# Side-chain replacements in a minibinder against FliW

The target was the flagellar assembly factor FliW from Betaproteobacteria.

Target sequence: MQTLNTRFGEIEIDPETVLTFPRGMPGFEDCTRYKLLHEEQPNPRVRWLQSLDDADLSFSLVQVEHLGLSYEVSLSDEECALIELEQAEDAVLLLLLSRPFEEGREISANTQAPVVLNIKSRKALQKTGIRADIVFRS

Starting binder sequence: NLISEKFFEEPQEGFVDLMIELKEKFKTPEEKEQLKQIKKNVYEILEEAFPEFFEKNFDEFKEYMDRRLQ

All structures described here were computed, and every effect on binding is a prediction drawn from them rather than a measurement.

## The two helices and their flanks

In the first trial, the binder replacement Gln34→His kept predicted binding steady. Gln34, in helix 2, had rested against target Phe136. Histidine preserved that contact and added a hydrogen bond to the backbone of target Gly68, without evident benefit. The starting design remained the template, the best design so far and the basis for the next trial.

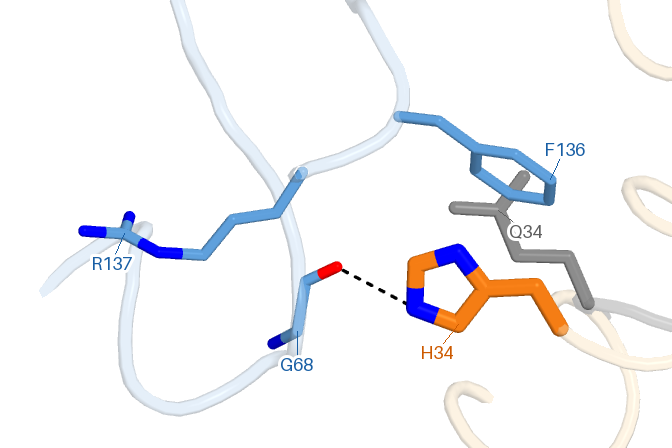
Gln34→His beside target Gly68, Phe136 and Arg137, with the old side chain gray, the new one orange and target residues blue. The close-ups each come from a single predicted structure, whose polar contacts are dashed; the discussion ignores those that don't recur across predictions.

When Phe7→Leu + Lys25→Glu + Glu47→Tyr was introduced into the binder, binding was predicted to weaken. None of the original residues had held a stable contact with FliW, and the variant could not be placed reliably on the target, so the contacts did not explain the loss.

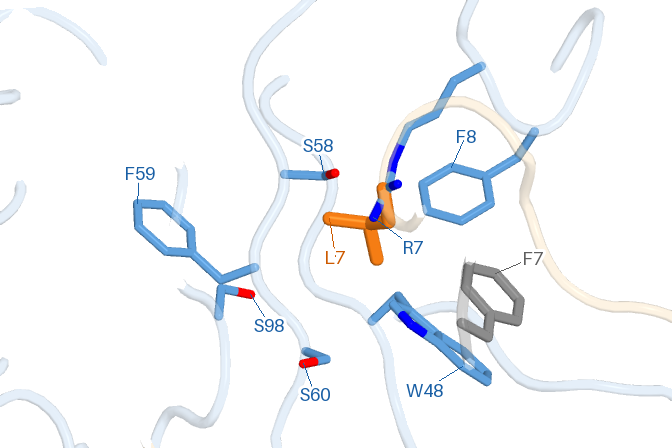
Phe7→Leu, overlaid on the template's pose, near target Arg7, Phe8 and Trp48.

What Glu13→Phe produced in the model was essentially unaltered binding. The helix 1 glutamate had lacked a regular partner, whereas the new ring lay against target Thr111. The binder shifted, forming a salt bridge from its Glu5 to target Arg99 and bringing its Phe8 against target Leu96. These new contacts gave no net advantage, and the template stayed as it was.

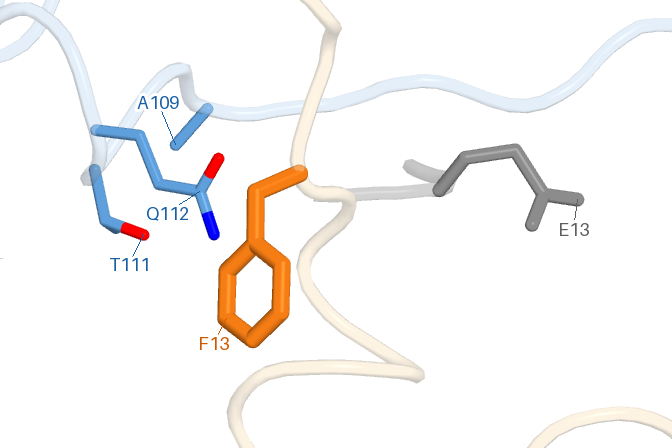
Glu13→Phe near target Ala109, Thr111 and Gln112, with the old binder overlaid on the new pose.

The Ile38→Arg variant looked, in prediction, like a worse binder than the template. Ile38 in helix 2 had made a hydrophobic contact with target Leu69, and with arginine no dependable bound arrangement emerged. A long, charged side chain was probably a poor partner for that nonpolar patch.

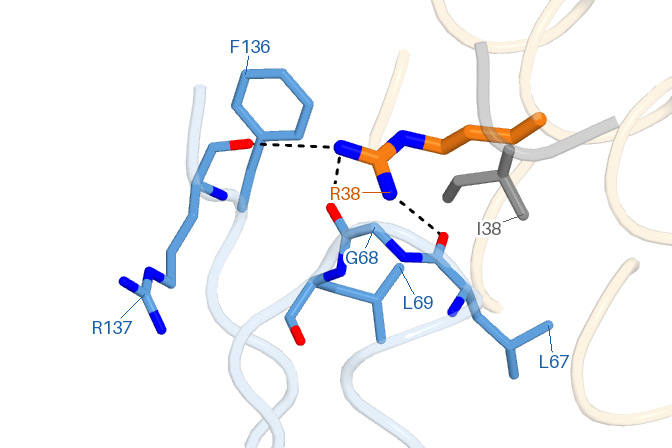
Ile38→Arg beside target Leu67, Gly68, Leu69 and Phe136.

Upon Phe7→Leu + Glu31→Val + Glu48→His, the complex was predicted to form less readily. Binder Phe7 had no lasting contact, while Glu31 had only grazed target Phe136, and Glu48 target Gln41 and Arg45. Removing a negative charge near that arginine may have mattered, but the variant's placement was uncertain and no single replacement could be blamed.

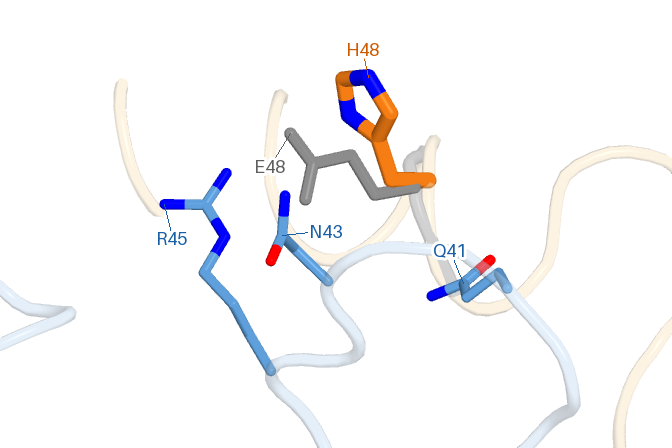
Glu48→His, overlaid on the template's pose, near target Gln41, Asn43 and Arg45.

## Helix 1 and the target loop around Thr111

Against the target, the Phe7→Val + Glu13→Gln + Glu21→His variant was predicted to perform on par with the template. Binder Glu21 had formed a hydrogen bond with target Thr111 and a salt bridge with target Arg131; histidine gave these up and merely brushed target Ile134. In a shifted pose, binder Val7 skimmed target Phe28, Gln13 met target Gln112, and binder Phe50 and Phe53 reached target Arg99. Gains and losses apparently balanced, and the variant was not retained.

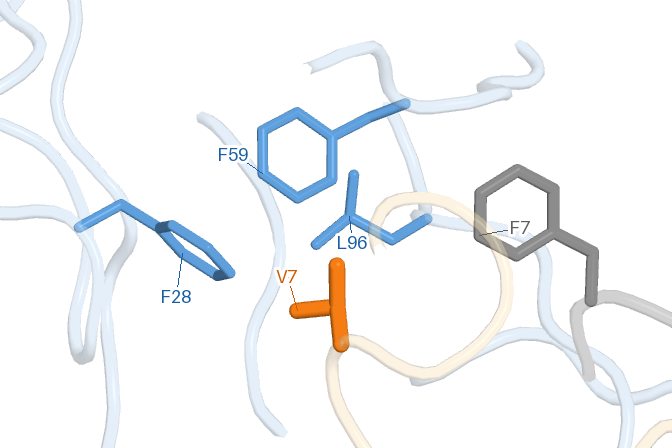
Phe7→Val near target Phe28, Phe59 and Leu96, with the old binder overlaid on the new pose.

In the next trial, Glu21→Gln raised predicted binding. The binder moved and the salt bridge to target Arg131 disappeared, but glutamine kept the hydrogen bond to target Thr111, added one to its backbone and packed against it. An amide can donate hydrogen bonds as well as accept them, which a carboxylate cannot, and this may have suited the loop at this stage. Gln21 was carried forward into the template.

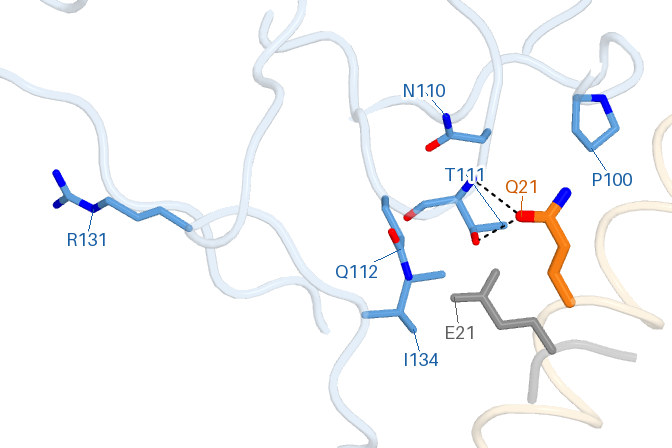
Glu21→Gln among target Asn110, Thr111, Gln112 and Arg131.

## The amino terminus and the surface around target Trp48

When Leu2→Phe + Pro11→Val + Glu48→Asp was introduced, predicted binding improved greatly. Binder Leu2 had made no persistent contact, but phenylalanine settled among target Phe8, His38, Glu39 and Trp48, and its backbone hydrogen-bonded to Glu39. The neighbouring binder Ile3 gained its own backbone bond to that glutamate and packed against both it and the tryptophan.

In helix 1, Val11 lay against target Val46 and Trp48, where proline had scarcely reached target Trp48 and Ser60. Binder Asp48 preserved the backbone hydrogen bond to target Gln41 and the salt bridge with target Arg45. Covering the aromatic patch plausibly drove the gain, although the replacements were not tested separately. All three entered the template.

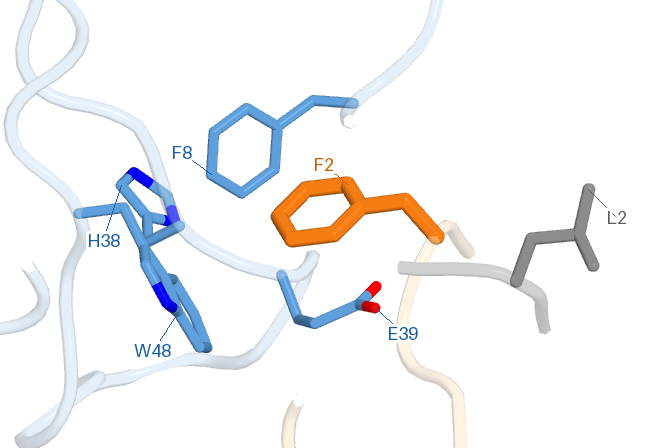
Leu2→Phe beside target Phe8, His38, Glu39 and Trp48.

What Glu10→Trp + Asp17→Met + Asn41→His produced was weaker predicted binding. At binder position 10, a salt bridge with target Arg7 gave way to broad packing that included target Phe8, Trp48 and Pro100, with a hydrogen bond to target Ser98. Binder Met17 stayed peripheral, and His41 still touched target Leu67 but lost the asparagine's hydrogen bond to its backbone.

Elsewhere, binder Leu18 gained contact with target Leu97 and Ala109, while Ile3 left target Trp48 and Asp48 lost its bond to target Gln41. The added packing seemingly failed to repay the interactions it displaced.

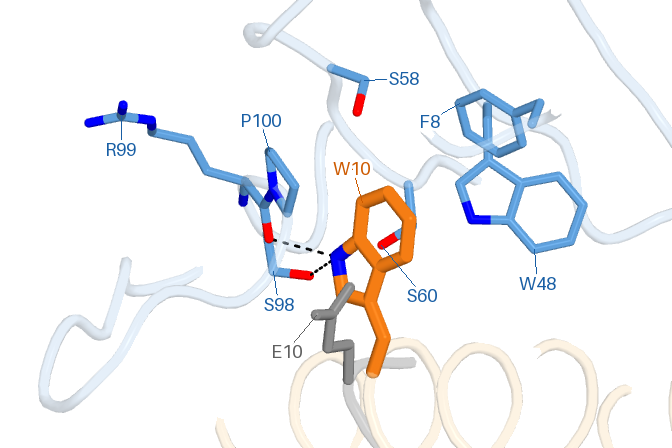
Glu10→Trp among target Phe8, Trp48, Ser98 and Pro100.

## The central surface near target Val62 and Leu97

The Gly14→Val + Phe26→Leu + Ile45→Tyr variant looked, in the model, like a far worse binder than the template. Binder Gly14 had lain just within reach of target Leu97 and Ala109, Phe26 against target Ile134, and Ile45 against target Arg45 and His66. Extra bulk at positions 14 and 45 might have kept the helices from seating, but no trustworthy pose was available to confirm this.

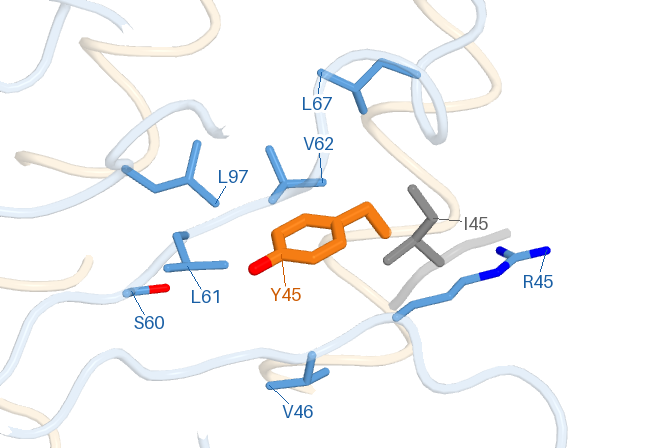
Ile45→Tyr near target Arg45, Val46, Val62 and Leu97.

Upon Phe7→Val + Glu10→Lys + Ile45→Phe, the modelled complex formed far less readily. Binder Phe7 had by now been packing against target Arg7, Phe8 and Trp48; valine kept the tryptophan and met target Pro100 and Phe101 instead. The charge reversal at binder position 10 removed the salt bridge to target Arg7, and the lysine engaged the target stretch from Ser98 to Glu106. Binder Phe45 exchanged target His66 for Val62.

Although binder Phe15 and Asp17 gained contacts, Phe2 and Ile3 lost their backbone bonds to target Glu39. This loosening of the amino terminus may have contributed to the decline.

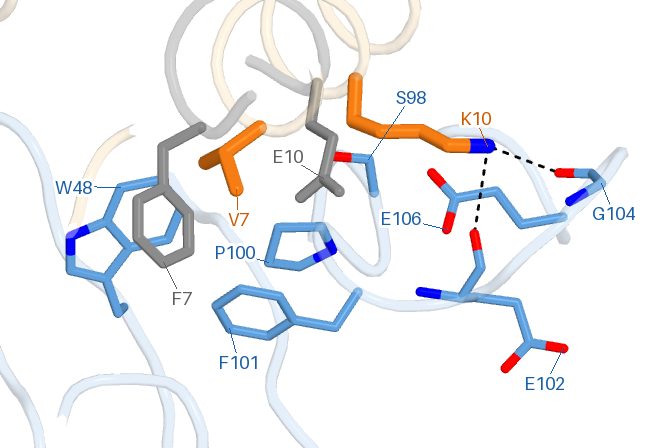
Glu10→Lys and Phe7→Val near target Trp48, Ser98, Pro100, Phe101 and Glu106.

Against the target, the Ile3→Asn + Gly14→Trp + Glu44→Trp variant was predicted to perform far worse than the template. Binder Asn3 lost the backbone bond to target Glu39 and the contact with target Trp48, while Trp44 lost the backbone bond to target Arg45. Binder Trp14 reached target Val62 and Leu97, but Phe15 came away from that leucine and Leu22 from target Thr111. The large ring may have displaced its neighbours.

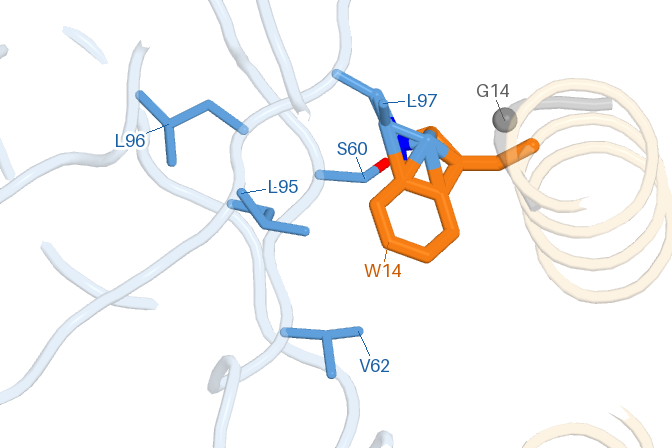
Gly14→Trp near target Ser60, Val62 and Leu97.

## The interface ends at target Glu39 and Phe136

Here Phe2→Met + Phe7→Glu + Phe15→Leu kept predicted binding steady. Binder Met2 lay against target Phe8, Leu37 and His38, giving up target Glu39 and Trp48. Binder Glu7 paired with target Arg7 through a salt bridge while still touching target Phe8 and Trp48. Leu15 maintained the contact with target Leu97, and binder Ile45 gained one with target Leu67. Aromatic rings thus seemed dispensable in this combination, though the template was left unchanged.

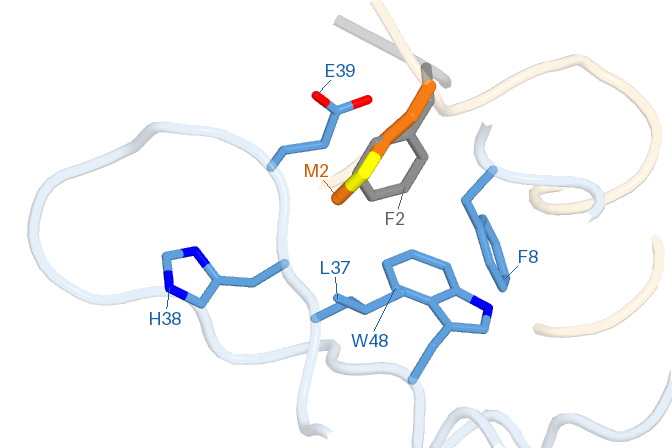
Phe2→Met beside target Phe8, Leu37, His38, Glu39 and Trp48.

When Ile3→Val was introduced, computed binding stayed about the same. The shorter side chain no longer reached target Trp48, but the packing and backbone hydrogen bond with target Glu39 survived, suggesting that these mattered more. The template kept isoleucine.

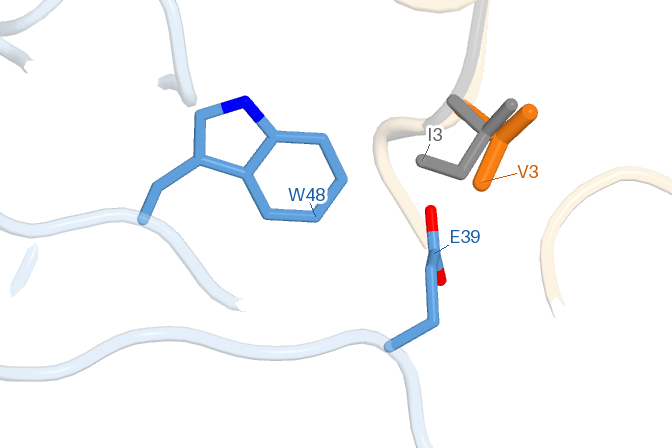
Ile3→Val beside target Glu39 and Trp48.

What Ile3→Val + Gln21→Glu + Gln34→His produced was practically unaltered binding in the model. Binder Val3 again held target Glu39. Glu21 kept the hydrogen bonds to target Thr111 and touched target Asn110, but lost the bond to the backbone of target Ala109. His34 lost the bond to target Gly68 and lay against target Ile134 and Phe136. The earlier advantage of glutamine at position 21 therefore appeared to depend on context. None of these replacements was adopted.

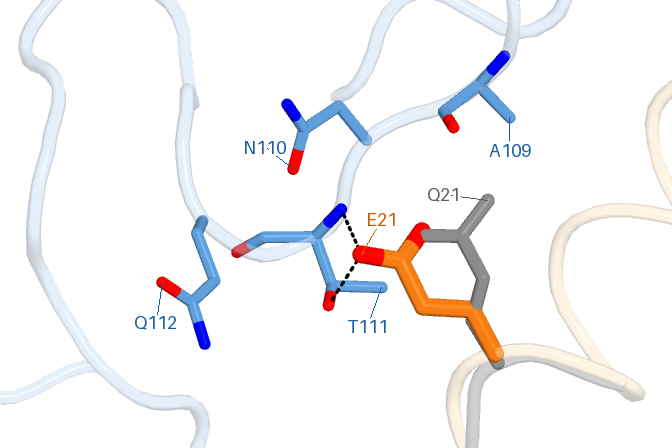
Gln21→Glu beside target Ala109, Asn110, Thr111 and Gln112.

## The helical faces along target His66 to Leu69 and Leu97

The Asp17→Thr + Leu22→Pro + Ile38→Ala variant looked like a much poorer predicted binder than the template. Binder Asp17 had only grazed target Ala109, but Leu22 and Ile38 had both covered target Leu69, with Leu22 also meeting target Thr111. The variant had no reliable placement. Proline tends to disrupt helices and alanine offers little hydrophobic surface, so both fold and packing may have suffered.

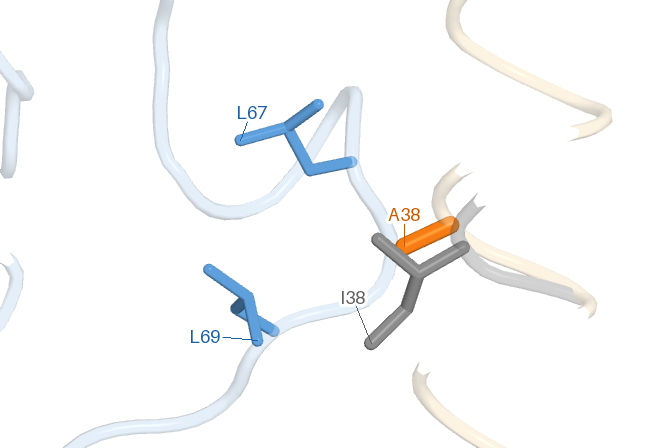
Ile38→Ala, overlaid on the template's pose, near target Leu67 and Leu69.

Upon Gln34→His, now made alone in the current template, the complex was predicted to form about as readily as before. Both side chains hydrogen-bonded to the backbone of target Gly68 and rested on target Phe136. As in the first trial, they seemed interchangeable, and glutamine stayed.

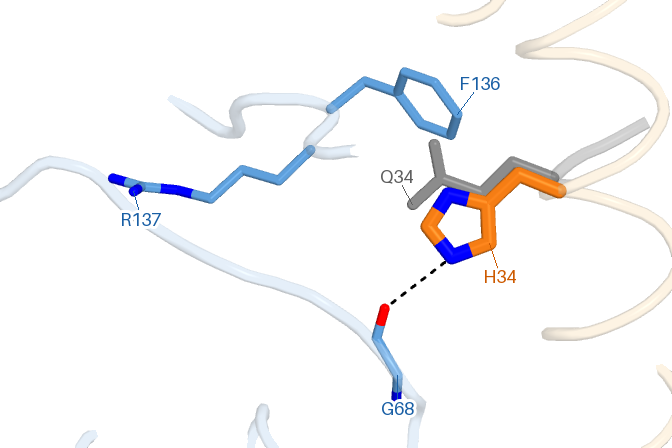
Gln34→His beside target Gly68, Phe136 and Arg137.

Against the target, the Ile45→Gln variant performed worse in prediction than the template. Isoleucine had packed against target Arg45 and His66, whereas glutamine turned to target Val62. Binder Phe15 gained target Val46 and Leu67, but Phe2 lost its hold on target His38 and Glu39. A polar amide probably suited this largely nonpolar site poorly, with effects that reached the amino terminus.

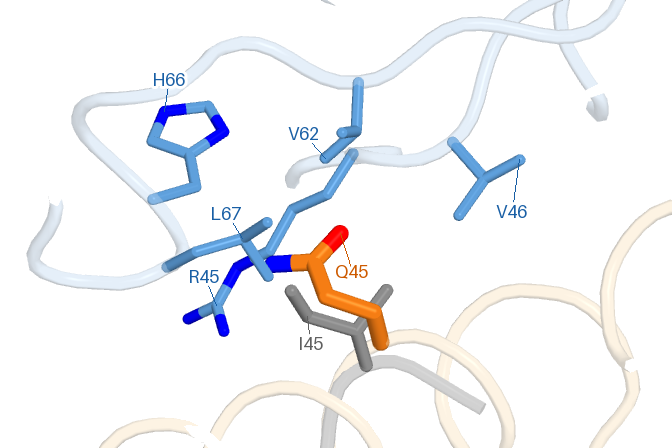
Ile45→Gln among target Arg45, Val46, Val62, His66 and Leu67.

Here Phe2→Tyr + Gly14→Arg + Asp17→Thr lowered predicted binding sharply. Binder Tyr2 kept none of the phenylalanine's stable contacts, and Ile3 lost its backbone bond to target Glu39. Binder positions 14 and 17, formerly marginal, became engaged: Arg14 hydrogen-bonded to target Ser60 and lay along target Leu97 and Ser98, while Thr17 met target Arg99 and Pro100. Either the added hydroxyl or the bulk at position 14 could have dislodged the amino terminus.

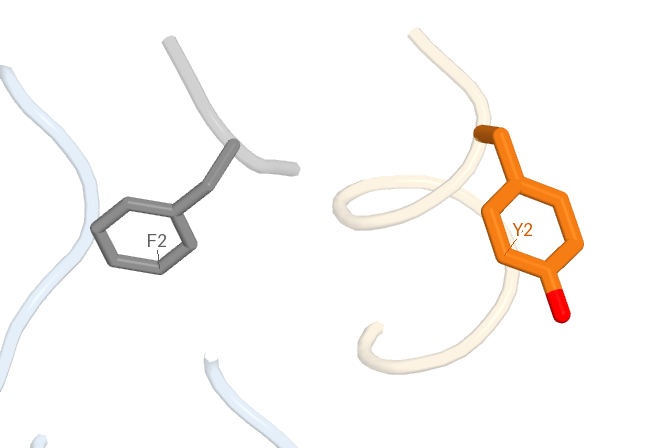
Phe2→Tyr, with the old binder overlaid on the new pose and no target residue near enough to be drawn.

## The interface as a whole

The best design overall carried Leu2→Phe + Pro11→Val + Glu21→Gln + Glu48→Asp. It was predicted to bind far better than the starting design, and its interface was modelled with confidence.

Final binder sequence: NFISEKFFEEVQEGFVDLMIQLKEKFKTPEEKEQLKQIKKNVYEILEDAFPEFFEKNFDEFKEYMDRRLQ

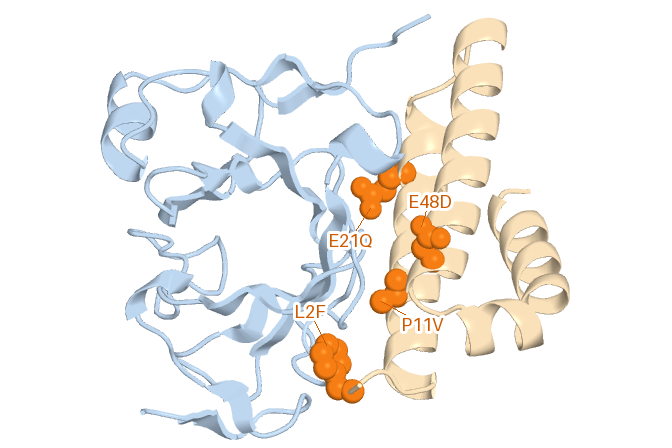
The final complex, with the target pale blue, the binder pale orange and side chains that differ from the start as orange spheres.

The predictions favored a binder that covered target Phe8 and Trp48 and hydrogen-bonded through its amino-terminal backbone to target Glu39. Hydrophobic residues suited binder positions 2, 3 and 11, while position 7 accepted phenylalanine or, alongside other replacements, glutamate. Nonpolar side chains continued the interface, with position 15 on target Leu97, positions 22 and 38 on target Leu69, and isoleucine at 45 against target Arg45 and His66.

Among polar groups, the favored design placed acids at binder positions 10 and 48 opposite target Arg7 and Arg45, glutamine at 21 beside target Thr111, and asparagine at 41 against the backbone of target Leu67. Glutamine and histidine served equally at 34.

The clearest things to avoid were arginine at binder position 38 and glutamine at 45, each unfavorable alone. Larger residues in place of Gly14, aromatic rings at 45, proline at 22 and loss of the acid at 10 were also disfavored, though only in combinations. New contacts elsewhere never made up, in these predictions, for losing the backbone bond between binder position 3 and target Glu39.